Side-chain replacements in a nanobody against a spore coat protein

A tryptophan, the only one in the target sequence, sat on a helix of this spore coat protein from a Bacillota bacterium, facing a nanobody. The structures and binding changes described here are all predictions from modelling, untested by experiment.

Target sequence: MVQTQGLTPTESWFAHEQLSKEQLCLKKCGIYSNQIQDPQLKGSVQRLIDSCQRHVNALQGIVGQTNM

Starting nanobody: QVQLQESGGGLVQAGGSLRLSCAASERTLSNYAVGWFRQGPGKEREFAAAIYWRRGSTYYADSVKGRFTISRDNDKNTVYLQMNSLKPDDTAVYYCAAMREKRDPITGLYEVTIYWGQGTQVTVSS

Here is the predicted structure of the unmutated complex.
């Protein structure tokens, strides 16, 4: 059993698909954030950006361990 | 950038065979992993099979192992899914997906893009 190896095929597809979705989230939030004037909504969008960024950072480490 | 077109679906009797094709608009899939996913009536989309260009390996979900075979024709920029011994439970829309992982040479970070086809219906009657 290789304990330091990457993910199973299903886990690899999940990690990559999730990273792609989080990267899209950041792109969309960036576009819309510049158009939002309501302070409460702007704050909520910023919290979403922060969350997506944390997820991207975590997924980057996971994706880097795959043997794709 | 990449358009995927599935073909080869249809109606088949249980025990029969079908071959699905996934043709890419770009001439090369050399930097892509290509997979087949399926979504049956009232079910979530699930992984069926994949072929990885870097490792040269194929992978299958347990539910299709031994019955389905994924392959590539590099000259035609096409991936195939040969489905044998079909069962009614194999009834689903089958989607082709191509996944590209691009590493930024400056930051070392990965950018992942996934392209999906429109799907092709496979119906297996008893």
């Amino acid at each position: 059993m290789v304990q330091t190896q990457g993910l199973t095929p299903t886990e690899s597809w999940f990690a990559h698909e999730q990273l792609s979705k989080e990267q899209l989230c950041l792109k969309k939030c960036g576009i819309y954030s510049n158009q939002i004037q309501d302070p409460q909504l702007k704050g909520s969008v910023q919290r979403l950006i922060d969350s997506c960024q944390r997820h991207v950072n975590a997924l980057q480490g996971i994706v880097g361990q795959t043997n794709m | 950038q990449v358009q995927l077109q599935e073909s080869g679906g249809g109606l088949v009797q249980a025990g029969g065979s079908l071959r699905l094709s996934c043709a890419a608009s770009e001439r090369t899939l050399s930097n892509y992993a290509v997979g087949w996913f399926r979504q049956g009536p009232g079910k979530e989309r699930e992984f069926a099979a994949a072929i990885y260009w870097r490792r040269g390996s194929t992978y299958y979900a347990d539910s299709v192992k031994g019955r389905f075979t994924i392959s590539r024709d590099n000259d035609k920029n096409t991936v195939y899914l040969q489905m044998n011994s079909l069962k009614p439970d194999d009834t689903a829309v089958y989607y082709c997906a191509a996944m590209r992982e691009k590493r930024d040479p400056i930051t070392g970070l990965y950018e992942v893009t996934i392209y999906w086809g429109q799907g092709t219906q496979v119906t297996v009657s008893s």

Residues are numbered sequentially along each chain, without an antibody numbering scheme. In the starting model, binder residues Phe37, Phe47, Ala50, Ala97 and Met99 surrounded the target's Trp13. The binder's CDR3 loop lay across helical residues from His16 to Gln23 and from Gln60 to Gly64, while CDR2 reached the target's tail at Asn67 and Met68. Each variant was made from the best design so far, the baseline, and compared with it. Replacements are always in the binder, and the partners they contact are in the target.

The first variant carried Arg55→Thr in CDR2, and computed binding was essentially unchanged. Arginine had rested against Asn67 and hydrogen-bonded to its backbone, whereas threonine made no lasting contact. That link apparently contributed little, and the starting design remained the baseline.

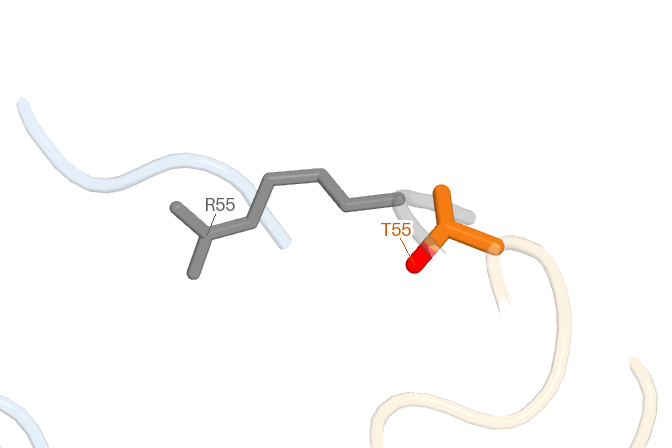
Arg55→Thr, with the old binder overlaid on the new pose, the old side chain gray and the new one orange; target residues, blue in other close-ups, are too distant to appear. Each close-up shows one of several predicted models, with close polar atoms joined by dashes; some don't hold up in repeat predictions, and the text doesn't count them.

With Leu109→Tyr and Ile114→Phe in CDR3, computed binding went up sharply. Tyr109 lay against Gln60, as leucine had. Ile114 had touched only Glu17, but phenylalanine also reached Trp13 and His16, and the binder's Trp116 gained a hydrogen bond to Glu17. A broad ring plausibly covered this helix face better, although the two replacements were not tested separately. This variant became the baseline.

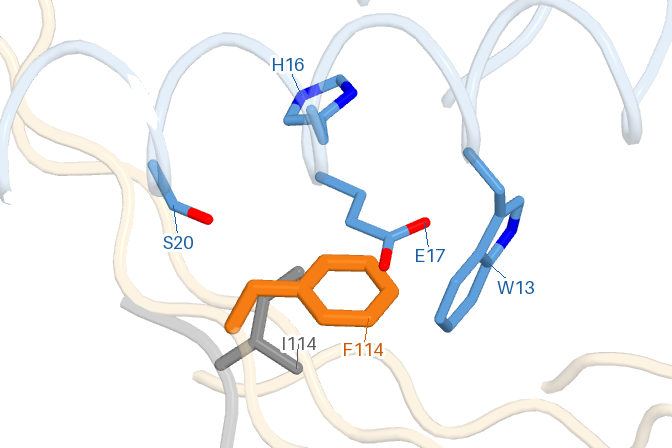
Ile114→Phe with target Trp13, His16, Glu17 and Ser20.

Combining Tyr110→Phe, Glu111→Thr and Phe114→Trp sent computed binding far down. In the baseline, Tyr110 lay against Val63 and Gly64 with its backbone bonded to Gln23 and Gln60, while Glu111 only grazed Gln23. The variant could not be placed reliably on the target, so no new contacts were available to explain the loss. It was discarded.

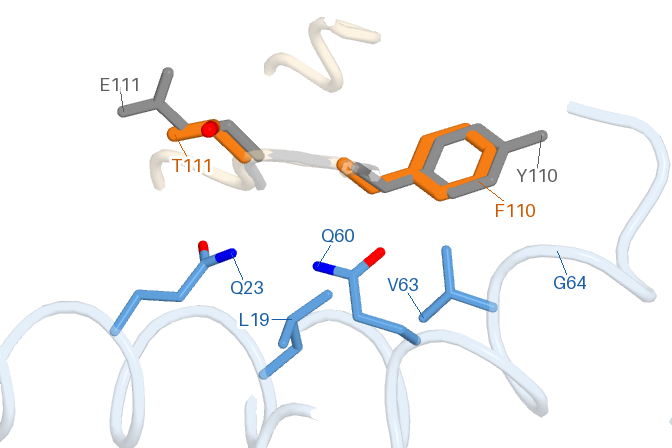
Tyr110→Phe and Glu111→Thr with target Leu19, Gln23, Gln60, Val63 and Gly64.

Ala50→Gly and Tyr52→Gln in CDR2, together with Tyr110→Leu, left computed binding about level. Glycine gave up most of alanine's contact with Trp13, and Gln52 touched Met68 in place of tyrosine's hydrogen bond to Trp13. Leu110 lost Gly64 but kept Val63 and the backbone bonds, which need no particular side chain. The baseline was retained.

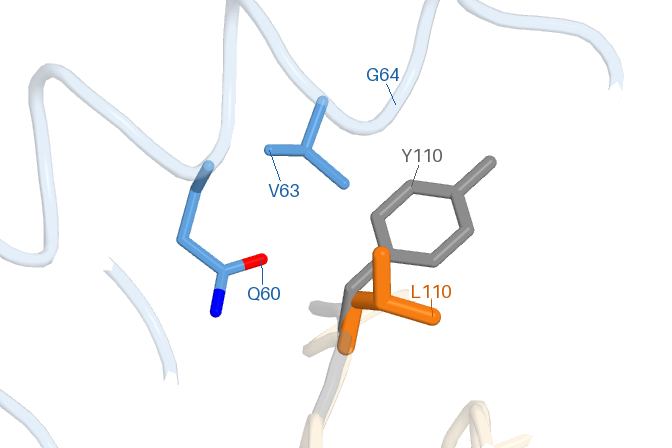
Tyr110→Leu with target Gln60, Val63 and Gly64.

Computed binding went down with Ala33→Val and Val34→Ser in CDR1 and Gly108→Thr in CDR3. Val33 added Met68 to the existing Trp13 contact, position 34 remained marginal, and Thr108 lost glycine's faint touch on Gln60. These contacts did not explain the decline, though losing a flexible glycine or an inward-facing valine might have disturbed the binder itself. None was kept.

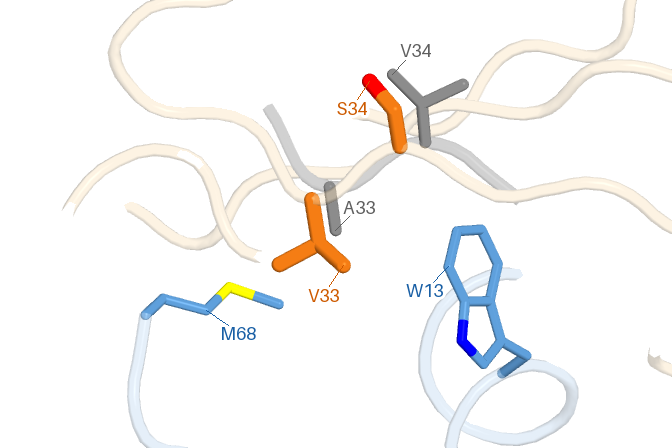
Ala33→Val and Val34→Ser with target Trp13 and Met68.

The single CDR3 replacement Glu101→Arg raised computed binding. Arginine kept glutamate's hydrogen bond to His16 and its contact with Met68, and added bonds to the backbone of Val63 and Thr66. Backbone carbonyls at the end of a helix often lack partners, so a long, positively charged donor probably suited them as an acid could not. The binder's Tyr109 also gained a bond to Asn57. Arg101 entered the baseline.

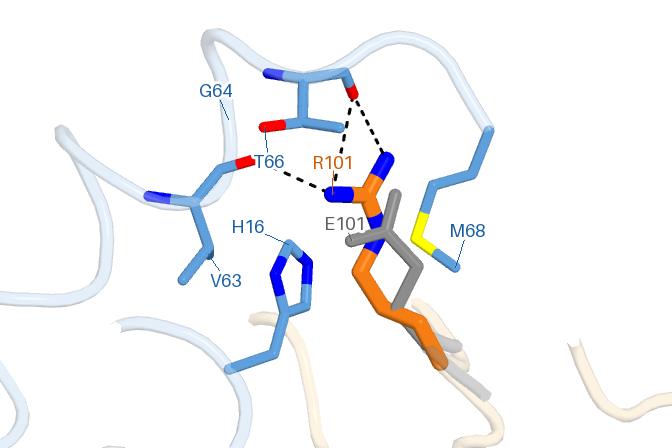
Glu101→Arg with target His16, Val63, Gly64, Thr66 and Met68.

When Tyr52→Phe was paired with Arg101→Ser, computed binding fell steeply. Phe52 touched Met68 just as tyrosine did in the baseline, but the short Ser101 lost the bonds to His16, Val63 and Thr66. Position 101 was therefore the likelier cause, and the pair was rejected.

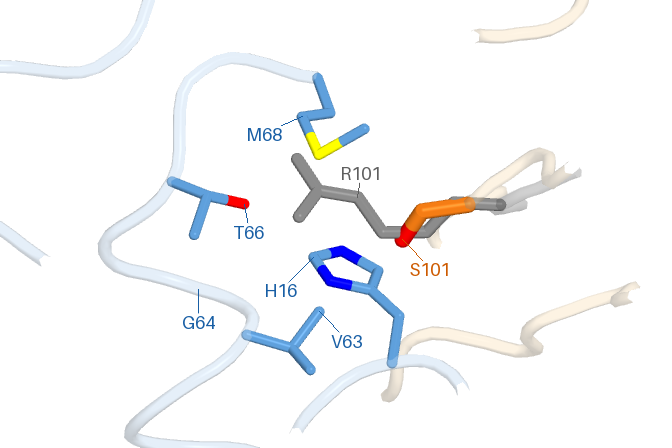
Arg101→Ser with target His16, Val63, Gly64, Thr66 and Met68.

A variant bearing Ala33→Leu and Tyr110→Trp showed a drop in computed binding. Leu33 extended from Trp13 to Met68, while Trp110 kept the backbone bonds and Val63 but lost Gly64. This comparison alone could not separate their effects, and the baseline stood.

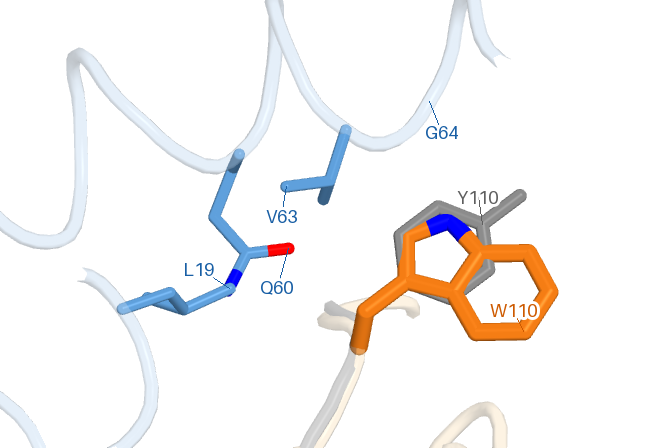
Tyr110→Trp with target Leu19, Gln60, Val63 and Gly64.

Tyr52→Ile with Phe114→Glu took computed binding down by a large margin. Ile52 retained little of the Met68 contact. Glu114 formed a salt bridge with Lys21, but it abandoned Trp13 and His16 and placed a negative charge beside Glu17, which also lost its bond to the binder's Trp116. Repulsion and lost ring contacts probably outweighed the new bridge. Neither replacement was adopted.

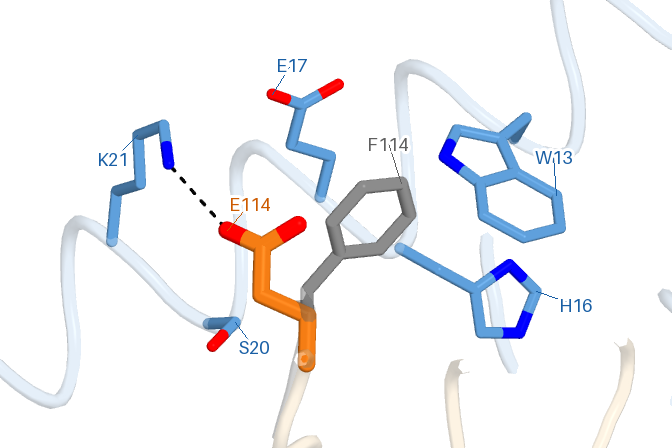
Phe114→Glu with target Trp13, His16, Glu17, Ser20 and Lys21.

Tested alone, Tyr110→Trp lowered computed binding and was set aside. Again the backbone bonds and Val63 contact survived while Gly64 was lost. Leucine had also lost Gly64 in a variant with no net penalty, so the bulky indole may simply have fitted poorly here. This replacement could account for the earlier decline seen alongside Leu33.

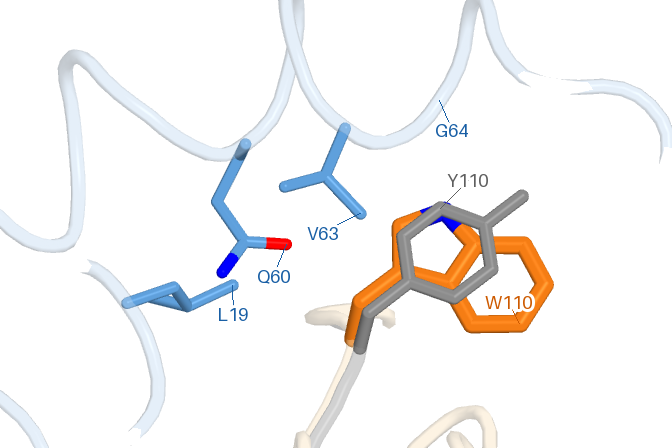
Tyr110→Trp, as a single replacement, with target Leu19, Gln60, Val63 and Gly64.

For Tyr52→Glu, Arg101→Tyr and Thr113→Pro, computed binding went far down. The replacements removed a ring that touched Met68, took away the arginine, and put a backbone-restricting proline where threonine had brushed Ser20. Modelling gave no trustworthy arrangement of the complex, so the cause remained uncertain. The baseline did not change.

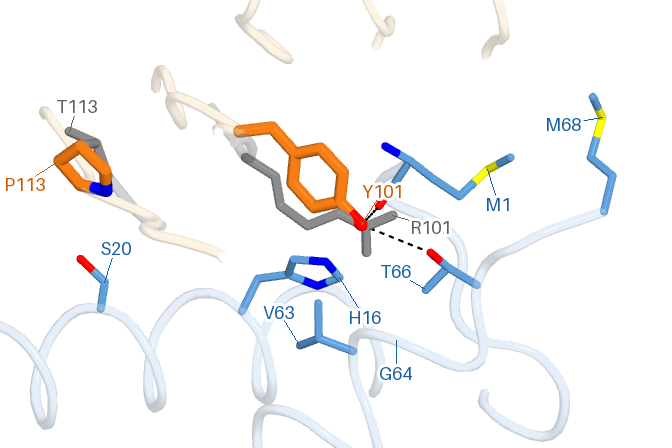
Arg101→Tyr and Thr113→Pro with target residues including His16, Ser20, Val63, Thr66 and Met68.

Ala33→Leu, Tyr52→His and Met99→Lys together moved computed binding up. Leu33 spanned Trp13, Asn67 and Met68, where alanine had met only Trp13, and His52 let go of Met68. Lys99, in CDR3, also gave up Met68, but lay along Trp13 and His16 as methionine had and hydrogen-bonded to both the side chain and backbone of Asn67. Its hydrocarbon stem and charged tip seemed suited to an aromatic surface with a polar edge. The binder's framework also gained contacts with Thr10 and Phe14. Credit could not be divided, and all three replacements passed into the baseline.

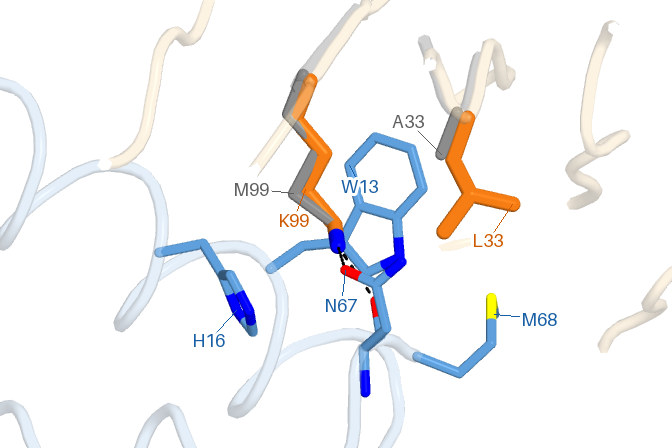
Met99→Lys and Ala33→Leu with target Trp13, His16, Asn67 and Met68.

The reversion Leu33→Ala, combined with Arg101→Ser, caused a large fall in computed binding. Ala33 touched only Trp13. Ser101 bonded to His16 but reached neither Val63 and Thr66 nor Asn67, which arginine also engaged in this baseline. Both shortenings loosened contact with the target's tail, a likely reason for the loss, and neither was carried forward.

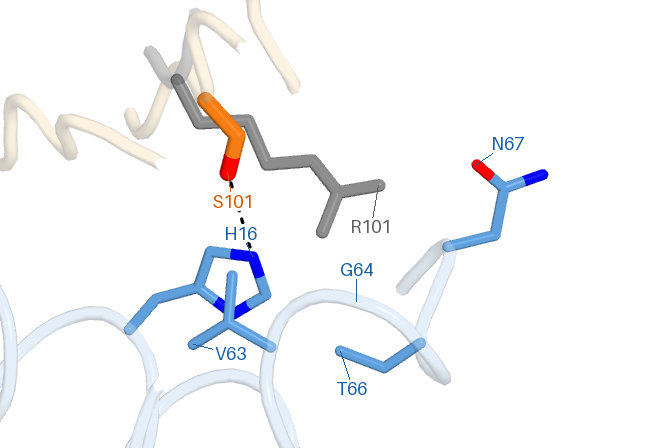
Arg101→Ser with target His16, Val63, Gly64, Thr66 and Asn67.

Computed binding declined with Tyr59→Leu in CDR2, Arg101→Lys and Thr113→Gly. Leu59 kept Met68 and added Pro9, and position 113 still only skimmed Ser20. Lys101 preserved the backbone bonds to Val63 and Thr66 but lost those to His16 and Asn67. Arginine's branched tip may bridge more partners than a single amino group can, although the other replacements could have contributed. The baseline was kept.

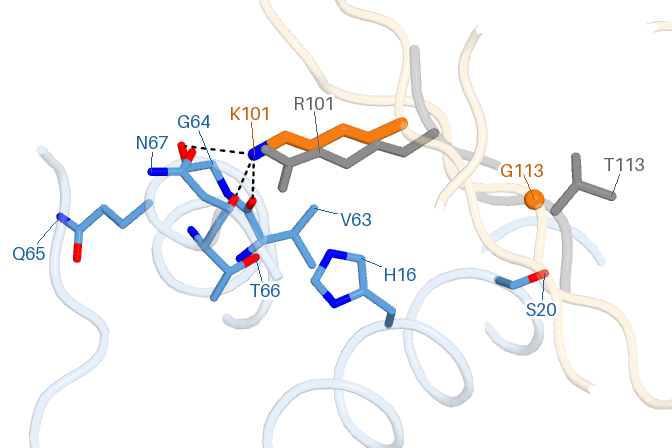
Arg101→Lys and Thr113→Gly with target residues including His16, Ser20, Val63, Thr66 and Asn67.

Tyr109→Asp with Thr113→Ser made no appreciable difference to computed binding. Aspartate retained Gln60 but lost tyrosine's contacts with Val56 and Asn57, including the hydrogen bond, while Ser113 stayed peripheral. The ring at 109 thus appeared dispensable, hinting that Phe114 had supplied much of their earlier joint gain. The baseline stayed in place.

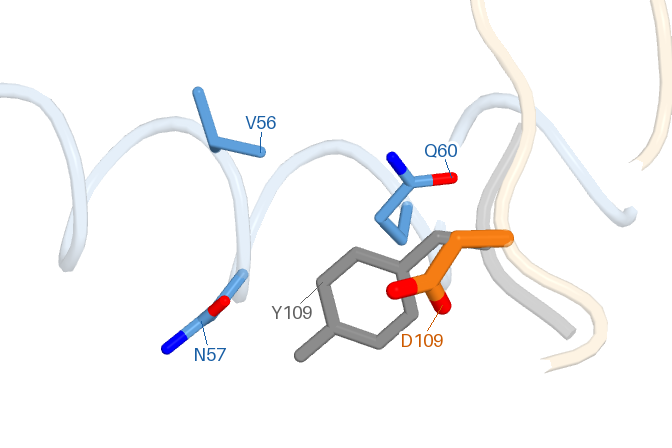
Tyr109→Asp with target Val56, Asn57 and Gln60.

After Lys99→Asn and Tyr110→Ile, computed binding was much lower. The shorter Asn99 kept Trp13 but lost His16 and Asn67, and the binder's Arg101 lost its bond to Thr66. Ile110 made the same contacts as leucine had earlier, which pointed toward position 99 without proving it responsible. The variant was dropped.

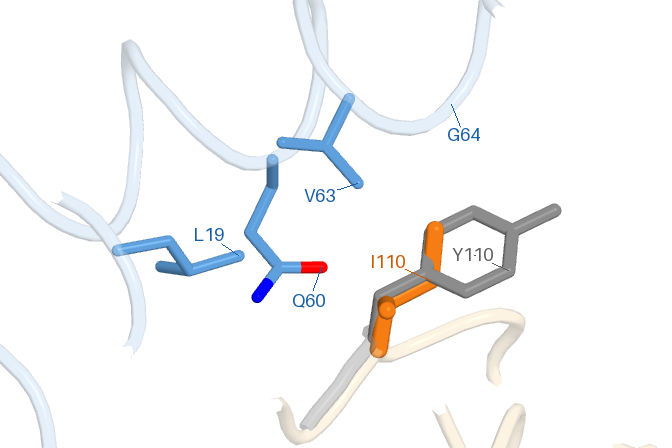
Tyr110→Ile with target Leu19, Gln60, Val63 and Gly64.

Lys99→Arg and Tyr109→Leu brought computed binding down. Arg99 still lay along Trp13 and His16, but bonded to the backbone of Met68 instead of Asn67, and Leu109 retained only Gln60. Since aspartate had shed the same contacts at 109 without evident cost, the weakened hold on Asn67 was the more plausible explanation. Neither replacement was retained.

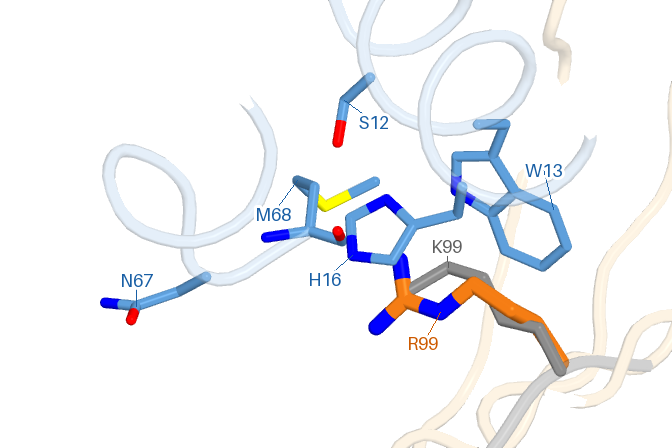
Lys99→Arg with target Ser12, Trp13, His16, Asn67 and Met68.

The best design overall therefore carried Ala33→Leu, Tyr52→His, Met99→Lys, Glu101→Arg, Leu109→Tyr and Ile114→Phe. Its computed binding was far above that of the starting nanobody, and its interface was predicted with confidence.

Final nanobody: QVQLQESGGGLVQAGGSLRLSCAASERTLSNYLVGWFRQGPGKEREFAAAIHWRRGSTYYADSVKGRFTISRDNDKNTVYLQMNSLKPDDTAVYYCAAKRRKRDPITGYYEVTFYWGQGTQVTVSS

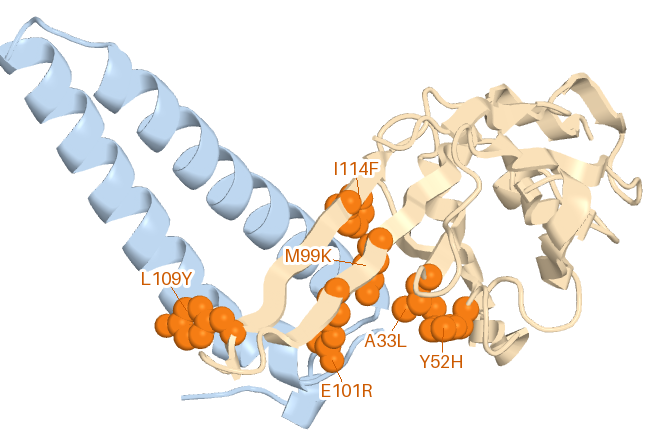
The final complex, with the target pale blue, the binder pale orange and side chains that differ from the start as orange spheres.

The predictions favored a binder that enclosed the target's Trp13 in nonpolar surface while hydrogen-bonding to the end of the Val63 helix and the tail beyond it. The clearest single preference was arginine at binder position 101, linking His16 to Val63, Thr66 and Asn67. Evidence from combined replacements supported phenylalanine at 114 over Trp13, His16 and Glu17, lysine at 99 reaching Asn67, and leucine at 33 between Trp13 and the tail. Tyrosine at 110 suited Val63 and Gly64, with its backbone bonded to Gln23 and Gln60, while positions 55 and 109 seemed more tolerant. The models argued against short side chains at 99 or 101, an acid at 114 beside the target's Glu17, and tryptophan at 110.